# Mutating a minibinder against RraB

The target is the ribonuclease E inhibitor RraB from Gammaproteobacteria.

Target sequence: MNIRTFLLGLIIANSYAYGADMRDILGKKITLDSLNEMFQNIKNETSWNISGPMLWGYFFTHHEPQKLEQAAEVLIKQGYKYVDIYLSDKDDPNEPDIYWLHVEKVEIHSPKTLDKRNDELYIFANKYALDSYDGMDVGPVKQ

Starting minibinder: SELRYVFRNLPIEVGDARYEVKAQYLRDDDRDPEITARATREGSDEVIVVTVVVPPDQLRRFDSRALEARIRRALEAALA

In silico complex, binder last:
Amino acid sequence: MNIRTFLLGLIIANSYAYGADMRDILGKKITLDSLNEMFQNIKNETSWNISGPMLWGYFFTHHEPQKLEQAAEVLIKQGYKYVDIYLSDKDDPNEPDIYWLHVEKVEIHSPKTLDKRNDELYIFANKYALDSYDGMDVGPVKQ
Amino acid sequence: SELRYVFRNLPIEVGDARYEVKAQYLRDDDRDPEITARATREGSDEVIVVTVVVPPDQLRRFDSRALEARIRRALEAALA
């Protein structure tokens, strides 16, 4: 266990006990309130059963694609399906390269369970020193 | 060919200020490409809401640069 992952675990526990905000420590940006809104939007805009099994996509960034390959191997062992690693387009060719990792998994979520999944993925990104965990998409399970 | 509902968190710089931008949209060939984005400046509770139009063929990938560029321009206009 690396010291950063252990310290993050202790800080998360203390945050619940003493009111500190894990969001600041892990760089968490996606809130439960925004997920509640997302689920309502999906219910209003689609015919999907969003509370049933869905194909959830999860997206990470890093500046070194080999690091994303290593992360993908760990996620595959955790039951995720690898989809792609791809280079982000640049407007300015002098900007550094940024790569994306796309993994996916068939899951059943509520806003609360998705919020917990996001916490796990923020912790994962930190543990493996990835640049970020940047969001999710969702759609119907394929065939 | 795949219909996806997307939740993006986008760090966007406008001048010296950094914004965390949340955008949600249904990626669909037949939908209106109008997207509402909610921007929060670091250190502020104020939310700036902008609406941008992005053609569907420019939203195929999660990392759409067209979306980011249009949101940045809309924020610049709102802050002027």

All structures and binding outcomes here are computed predictions, not experimental measurements.

Step 1. Phe62→Met + Asp63→Gly is strongly disfavored by the calculation relative to the starting design, which is the first template (the best design so far). In a binder loop, Phe62 rests against the target's Phe59, Trp100, Gly135 and Met136, while Asp63 lies against its Tyr86, Ser88 and Trp100. Methionine only grazes the target, and glycine offers just a backbone hydrogen bond to Ser88. Uncovering this aromatic patch probably accounts for the loss.

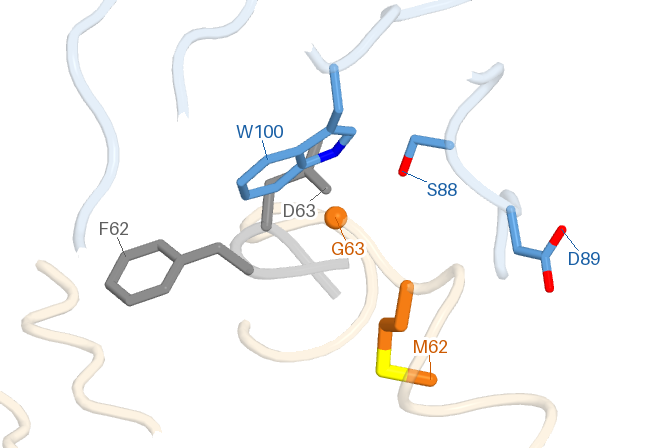
Phe62→Met + Asp63→Gly near target Ser88, Asp89 and Trp100, with the old binder overlaid on the new pose, old side chains gray, new ones orange and target residues blue. In every panel, a dashed line is a polar contact in that particular model; the discussion ignores those that don't recur across predictions.

Step 2. With Glu2→Asp + Arg4→Met + Leu26→Asn, computed binding goes down sharply. Binder positions 2 and 4 give up salt bridges to target Lys142 and Asp137, respectively, although methionine preserves the packing of Arg4. On the binder's second strand, asparagine loses the contact Leu26 has with target Thr46 and Trp48. A polar amide is plausibly a poor substitute for leucine beside a tryptophan ring.

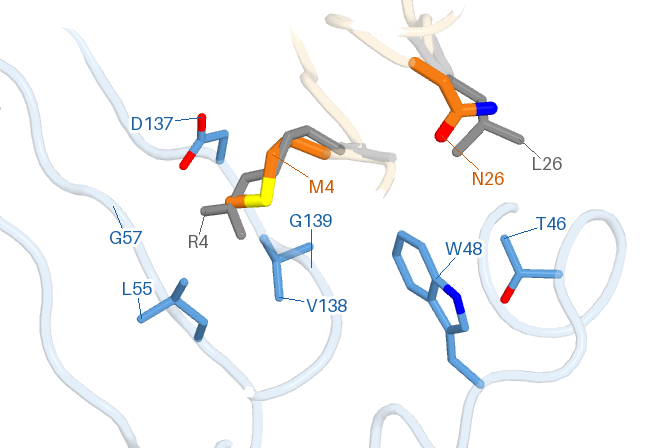
Arg4→Met + Leu26→Asn, with target residues including Thr46, Trp48, Leu55 and Asp137.

Step 3. Predicted binding is greatly reduced by Tyr5→Arg + Phe7→Tyr + Arg38→Gln. Tyr5, on the binder's first strand, nestles among target Met38, Asn41, Ile42 and Trp48. Of these, arginine retains only Ile42, though it adds a salt bridge to target Glu45. Tyr7 gains a hydrogen bond to target Ser34 but loses backbone pairing with Met136, and Gln38 drops the salt bridge to target Glu37. The new polar contacts apparently cannot repay these losses.

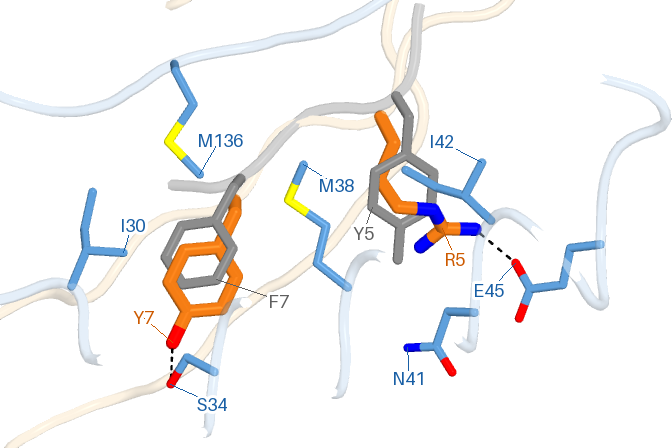
Tyr5→Arg + Phe7→Tyr, with target residues including Ser34, Met38, Ile42, Glu45 and Met136.

Step 4. Glu2→Lys + Tyr5→Arg is predicted to be highly deleterious. Reversing the charge at binder position 2 removes the salt bridge to target Lys142. This time Arg5 merely skims target Met136 and Asp137, and binder positions 5 and 7 both lose their backbone hydrogen bonds to the target strand. This suggests that the tyrosine ring helps hold the two strands together.

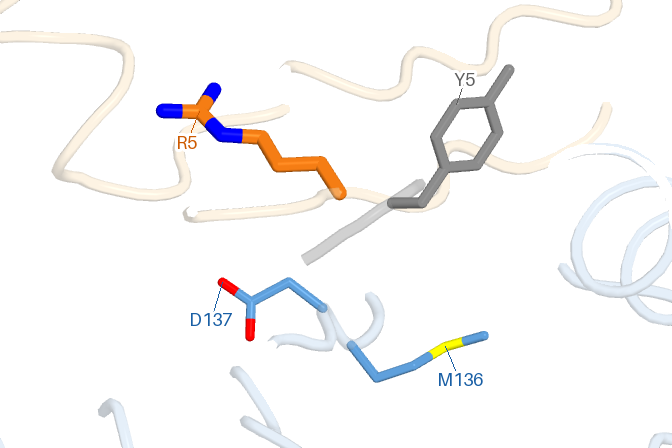
Tyr5→Arg near target Met136 and Asp137, with the old binder overlaid on the new pose.

Step 5. Leu3→Pro + Lys22→Glu is favored by the calculation, and both mutations enter the template. On the binder's second strand, Glu22 hydrogen-bonds to target Ser34, replacing the lysine's bond to the backbone of target Lys29, but sits near the like charge of target Glu37. Pro3 touches target Trp48 more lightly than leucine does. Proline may stiffen the loop leading into the first strand, but the contacts do not clearly explain the gain.

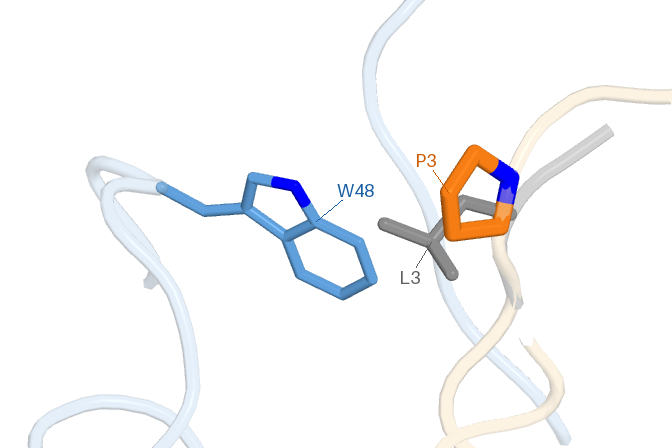
Leu3→Pro beside target Trp48.

Step 6. Computed binding goes down steeply with Tyr5→Ser + Glu22→Asn + Leu26→Met. The binder shifts position, and none of the new residues holds a lasting contact with the target. Serine is much too small to fill the tyrosine's place among target Met38, Ile42 and Trp48. That is a likely cause, although the contacts of Glu22 and Leu26 vanish as well.

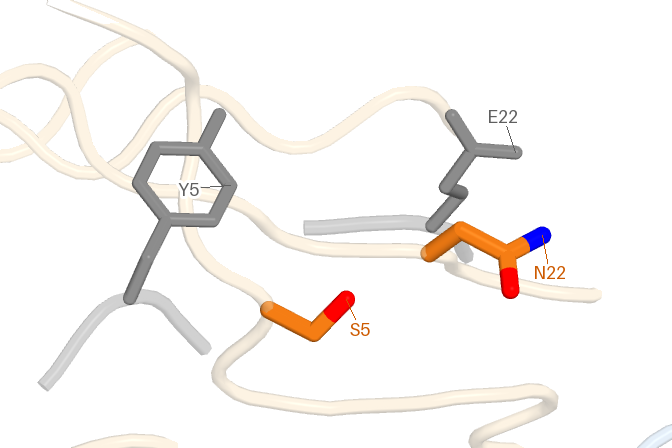
Tyr5→Ser + Glu22→Asn, with the old binder overlaid on the new pose and no target residue near enough to draw.

Step 7. Predicted binding is improved by Asn9→Thr + Gln24→Met, and the pair is carried forward. On the binder's first strand, Thr9 keeps the backbone pairing with target Asp134, adds a further hydrogen bond to that backbone and reaches target Ile30. On the second, Met24 trades a hydrogen bond to target Asn41 for broader packing along the target helix at Ser34, Glu37 and Met38. The binder's Glu22 also no longer crowds Glu37. Any of these changes could contribute.

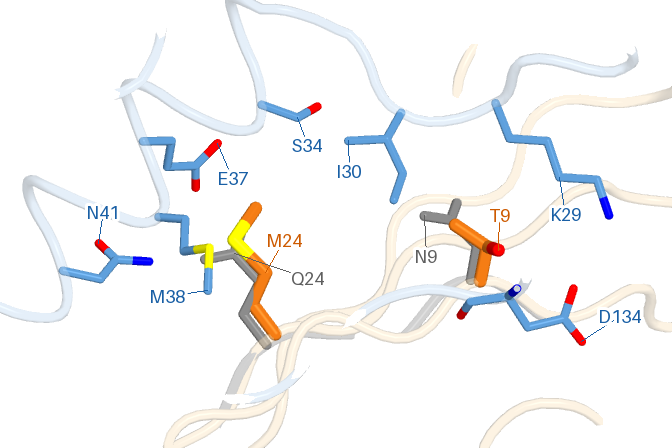
Asn9→Thr + Gln24→Met, with target residues including Ile30, Ser34, Glu37, Met38 and Asp134.

Step 8. Glu20→Arg + Arg27→Tyr + Arg61→Asn is predicted to be deleterious. Arg20 still lies against target Lys29, but now brings a positive charge to it. Tyr27 loses the salt bridge that Arg27 makes with target Asp137 in this template. In the binder loop, Asn61 stays on target Tyr86 without the hydrogen bond to the Leu87 backbone. The cost may be spread over several changes.

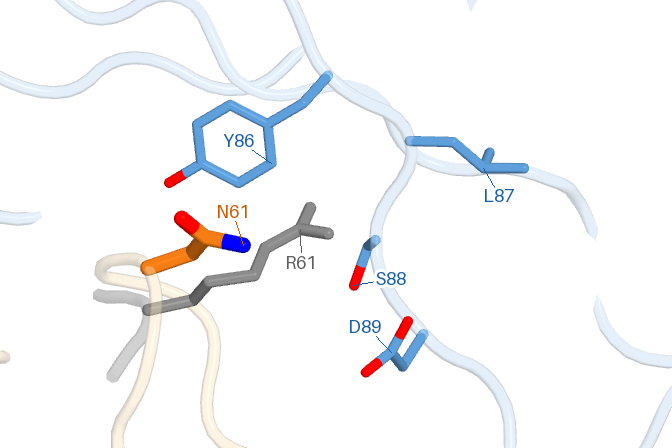
Arg61→Asn beside target Tyr86, Leu87, Ser88 and Asp89.

Step 9. The calculation disfavors Glu20→Ser + Arg38→Asn + Asp63→Leu. The shorter Ser20 scarcely reaches target Lys29, and Asn38, on the binder's third strand, cannot keep the salt bridge to target Glu37. Leu63 still meets target Ser88 and Trp100, but leaves Tyr86 and forfeits the hydrogen bond to Ser88. These sites seem to suit the original charged side chains better.

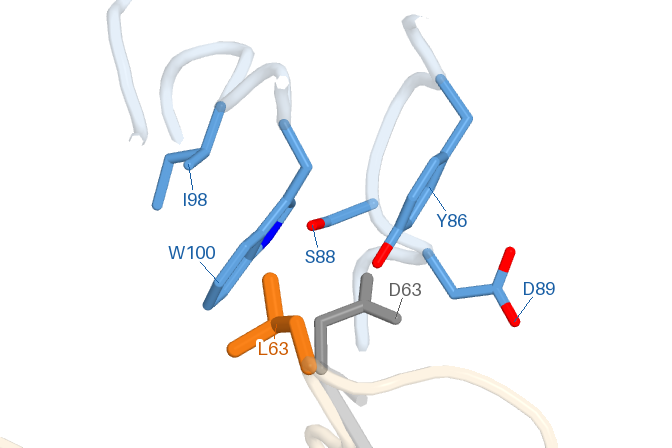
Asp63→Leu, with target residues including Tyr86, Ser88 and Trp100.

Step 10. For Glu2→Lys + Arg27→Tyr + Phe62→Leu, predicted binding is sharply reduced. Binder position 2 has no stable contact before or after, and Tyr27 again loses the bridge to target Asp137. Leu62 reaches target Phe59 and Trp100 but not the Asp134–Met136 stretch that phenylalanine also covers. Since step 8 includes Arg27→Tyr at a smaller cost, the missing ring is the leading suspect.

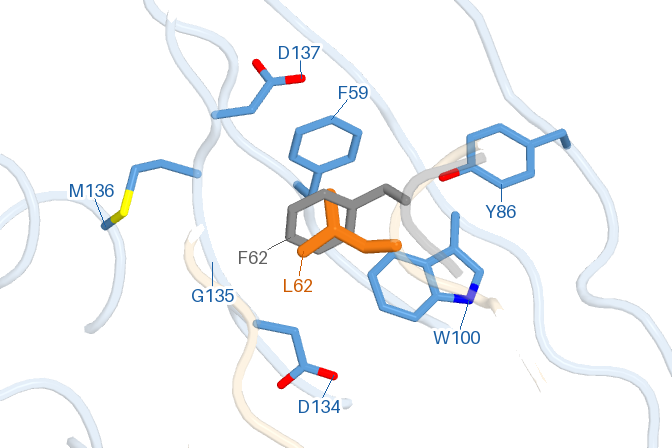
Phe62→Leu, with target residues including Phe59, Trp100, Asp134, Gly135 and Met136.

Step 11. With Pro3→Gly + Val6→Ile + Arg65→Leu, computed binding goes down. Arg65, on the binder's helix, hydrogen-bonds to the backbone of target Asp89 and forms a salt bridge with target Glu95. Leucine can do neither and probably suits this acidic loop poorly. Ile6 gains contact with target Asp137, but the binder's Arg4 stops packing there and Arg27 loses its bridge. Gly3 remains marginal to the interface.

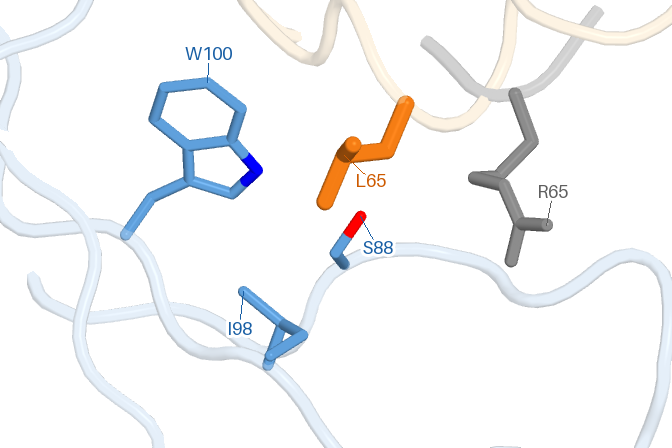
Arg65→Leu near target Ser88, Ile98 and Trp100, with the old binder overlaid on the new pose.

Step 12. Arg4→His + Tyr5→Val + Glu22→His is heavily disfavored by the calculation. Val5 preserves the backbone pairing and contact with target Ile42 and Trp48, but falls short of Met38 and Asn41. His4 loses the arginine's polar bonds to target Leu55 and Asp137, and His22 bonds to the backbone of target Lys29 instead of Ser34. Hydrophobicity without the reach of tyrosine appears insufficient at position 5.

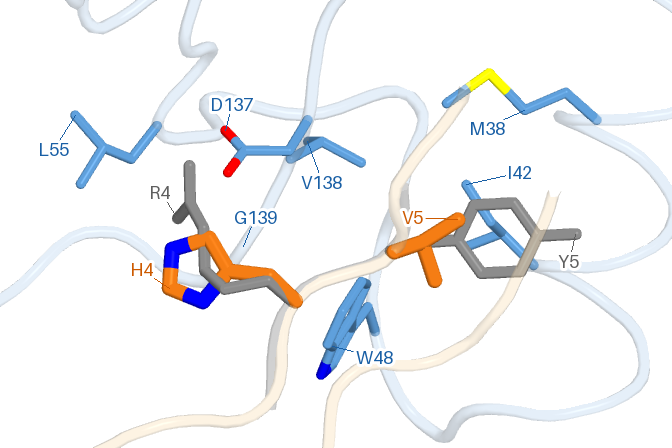
Arg4→His + Tyr5→Val, with target residues including Met38, Ile42, Trp48 and Asp137.

Step 13. Predicted binding is much reduced with Leu26→Ile + Asp63→Arg. Arg63 makes new contacts, including a salt bridge to target Asp134, but abandons target Ser88, while the binder's Thr9 loses its hydrogen bonds to Asp134. Ile26, branched closer to the backbone than leucine, comes away from target Trp48. The arginine's gains may come at the expense of a better existing arrangement.

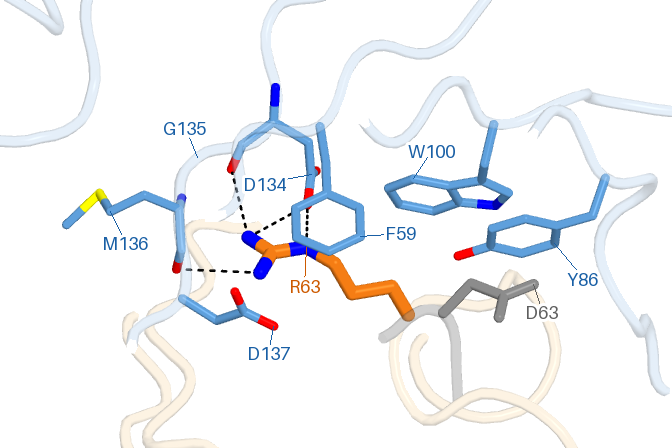
Asp63→Arg, with target residues including Phe59, Tyr86, Trp100, Asp134 and Met136.

Step 14. With Arg4→Leu + Val54→Met + Ala69→Arg, computed binding goes up, and all three join the template. Arg69 reaches from the binder's helix to form a salt bridge with target Asp91, which Arg65 now also contacts. Leu4 only brushes the target, the bridges from binder positions 4 and 27 to target Asp137 disappear, and Met54 makes no lasting contact. Extra positive charge at the acidic loop is the likeliest benefit, though it is not tested alone.

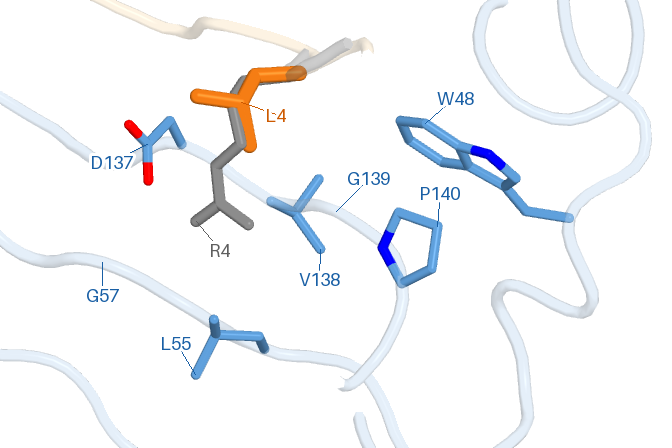
Arg4→Leu, with target residues including Trp48, Leu55, Asp137 and Val138.

Step 15. Phe7→Arg + Arg61→Ala + Arg69→Pro is predicted to be strongly deleterious. Arg7 keeps its backbone pairing but loses target Ser34 and Leu35, and places a charge among the target's nonpolar Ile30, Met38 and Met136. Ala61 gives up contact with target Tyr86, Leu87 and Asp89. Pro69 removes the bridge to target Asp91 and may distort the binder's helix. Each mutation is a credible source of the drop.

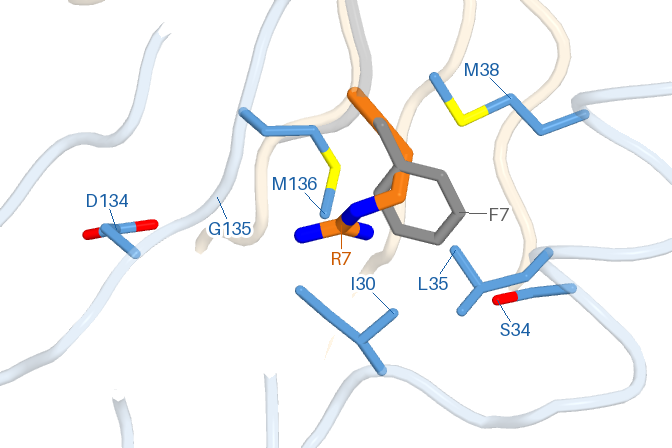
Phe7→Arg, with target residues including Ile30, Ser34, Leu35, Met38 and Met136.

Step 16. Arg61→Lys + Arg65→His leaves predicted binding essentially unchanged, and the template stays as it is. Lys61 retains only a faint contact with target Asp89. His65 loses the salt bridges to target Asp91 and Glu95, yet remains against that loop, hydrogen-bonding to the Asp89 backbone and now to Ser88. Either the histidine compensates, or these arginines matter less than their contacts suggest.

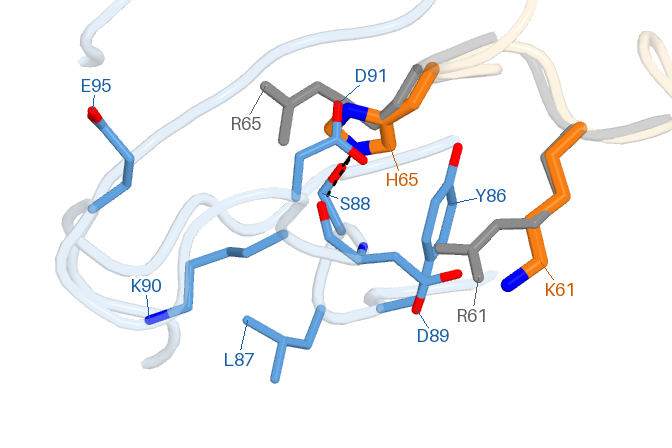
Arg61→Lys + Arg65→His, with target residues including Tyr86, Ser88, Asp89, Asp91 and Glu95.

Step 17. Thr9→Tyr + Leu26→Pro is disfavored by the calculation. Tyr9 maintains backbone pairing with target Asp134 but lacks threonine's extra hydrogen bond and its contact with target Ile30. Pro26 withdraws from target Thr46 and Trp48 and, having no backbone NH, is generally a poor fit for a strand. Both changes plausibly contribute.

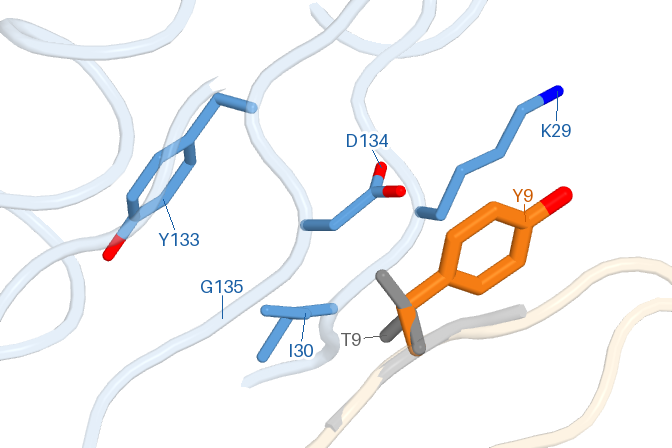
Thr9→Tyr, with target residues including Lys29, Ile30 and Asp134.

Step 18. Met24→Gly + Leu26→Ala sends computed binding far down. Gly24 has no side chain to lay against target Glu37 and Met38, and Ala26 leaves target Thr46 and Trp48, only grazing Glu45. The binder's Thr9 also loses its hydrogen bonds to target Asp134, suggesting that bulk on the second strand helps seat the first.

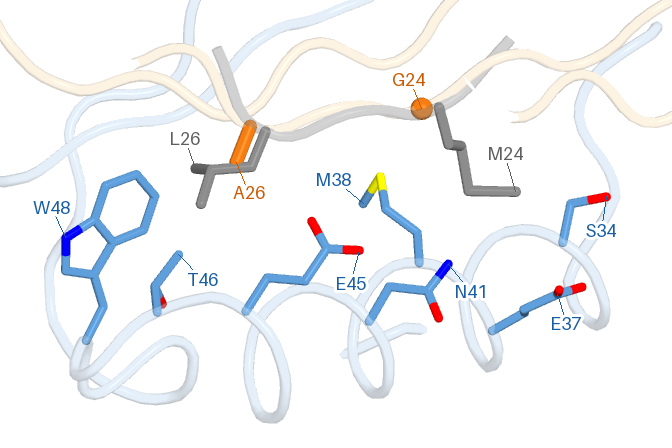
Met24→Gly + Leu26→Ala, with target residues including Glu37, Met38, Glu45, Thr46 and Trp48.

The best design overall is the template from step 14, whose predicted binding is greatly improved over the start, with a confidently modelled interface. It carries Leu3→Pro + Arg4→Leu + Asn9→Thr + Lys22→Glu + Gln24→Met + Val54→Met + Ala69→Arg.

Final sequence: SEPLYVFRTLPIEVGDARYEVEAMYLRDDDRDPEITARATREGSDEVIVVTVVMPPDQLRRFDSRALERRIRRALEAALA

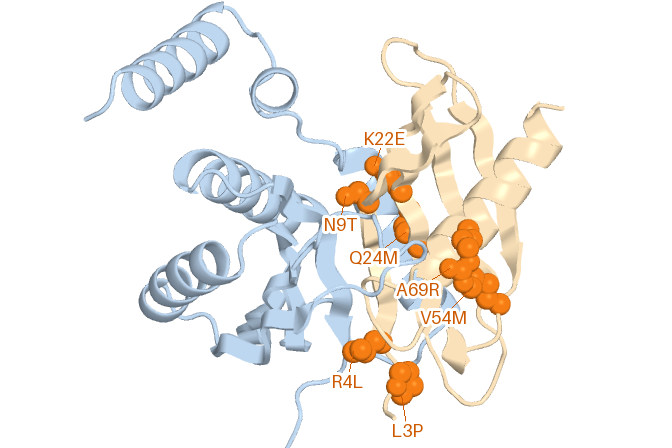
The final complex, with the target pale blue, the binder pale orange and side chains that differ from the start as orange spheres.

Because every step combines mutations, the preferences at single positions are inferences. The predictions favor a binder strand that pairs with the target backbone at Asp134, Met136 and Val138. This strand carries aromatic Tyr5 and Phe7 for the nonpolar surface around target Met38, and a small hydrogen-bonding Thr9. Alongside it, the binder's hydrophobic Met24 and Leu26 cover the target helix and Trp48, while Glu20 and Glu22 supply polar partners for target Lys29 and Ser34.

Elsewhere, the calculation favors the ring of Phe62 against target Phe59 and Trp100, Asp63 bonded to target Ser88, and basic or hydrogen-bonding residues at binder positions 65 and 69 facing the acidic loop around target Asp91. The arginines at binder positions 4 and 61 appear replaceable in some combinations. The predictions argue against shrinking the aromatic anchors or swapping them for charged residues, stripping the side chains at 24 and 26, and gaining new salt bridges at the cost of strand pairing.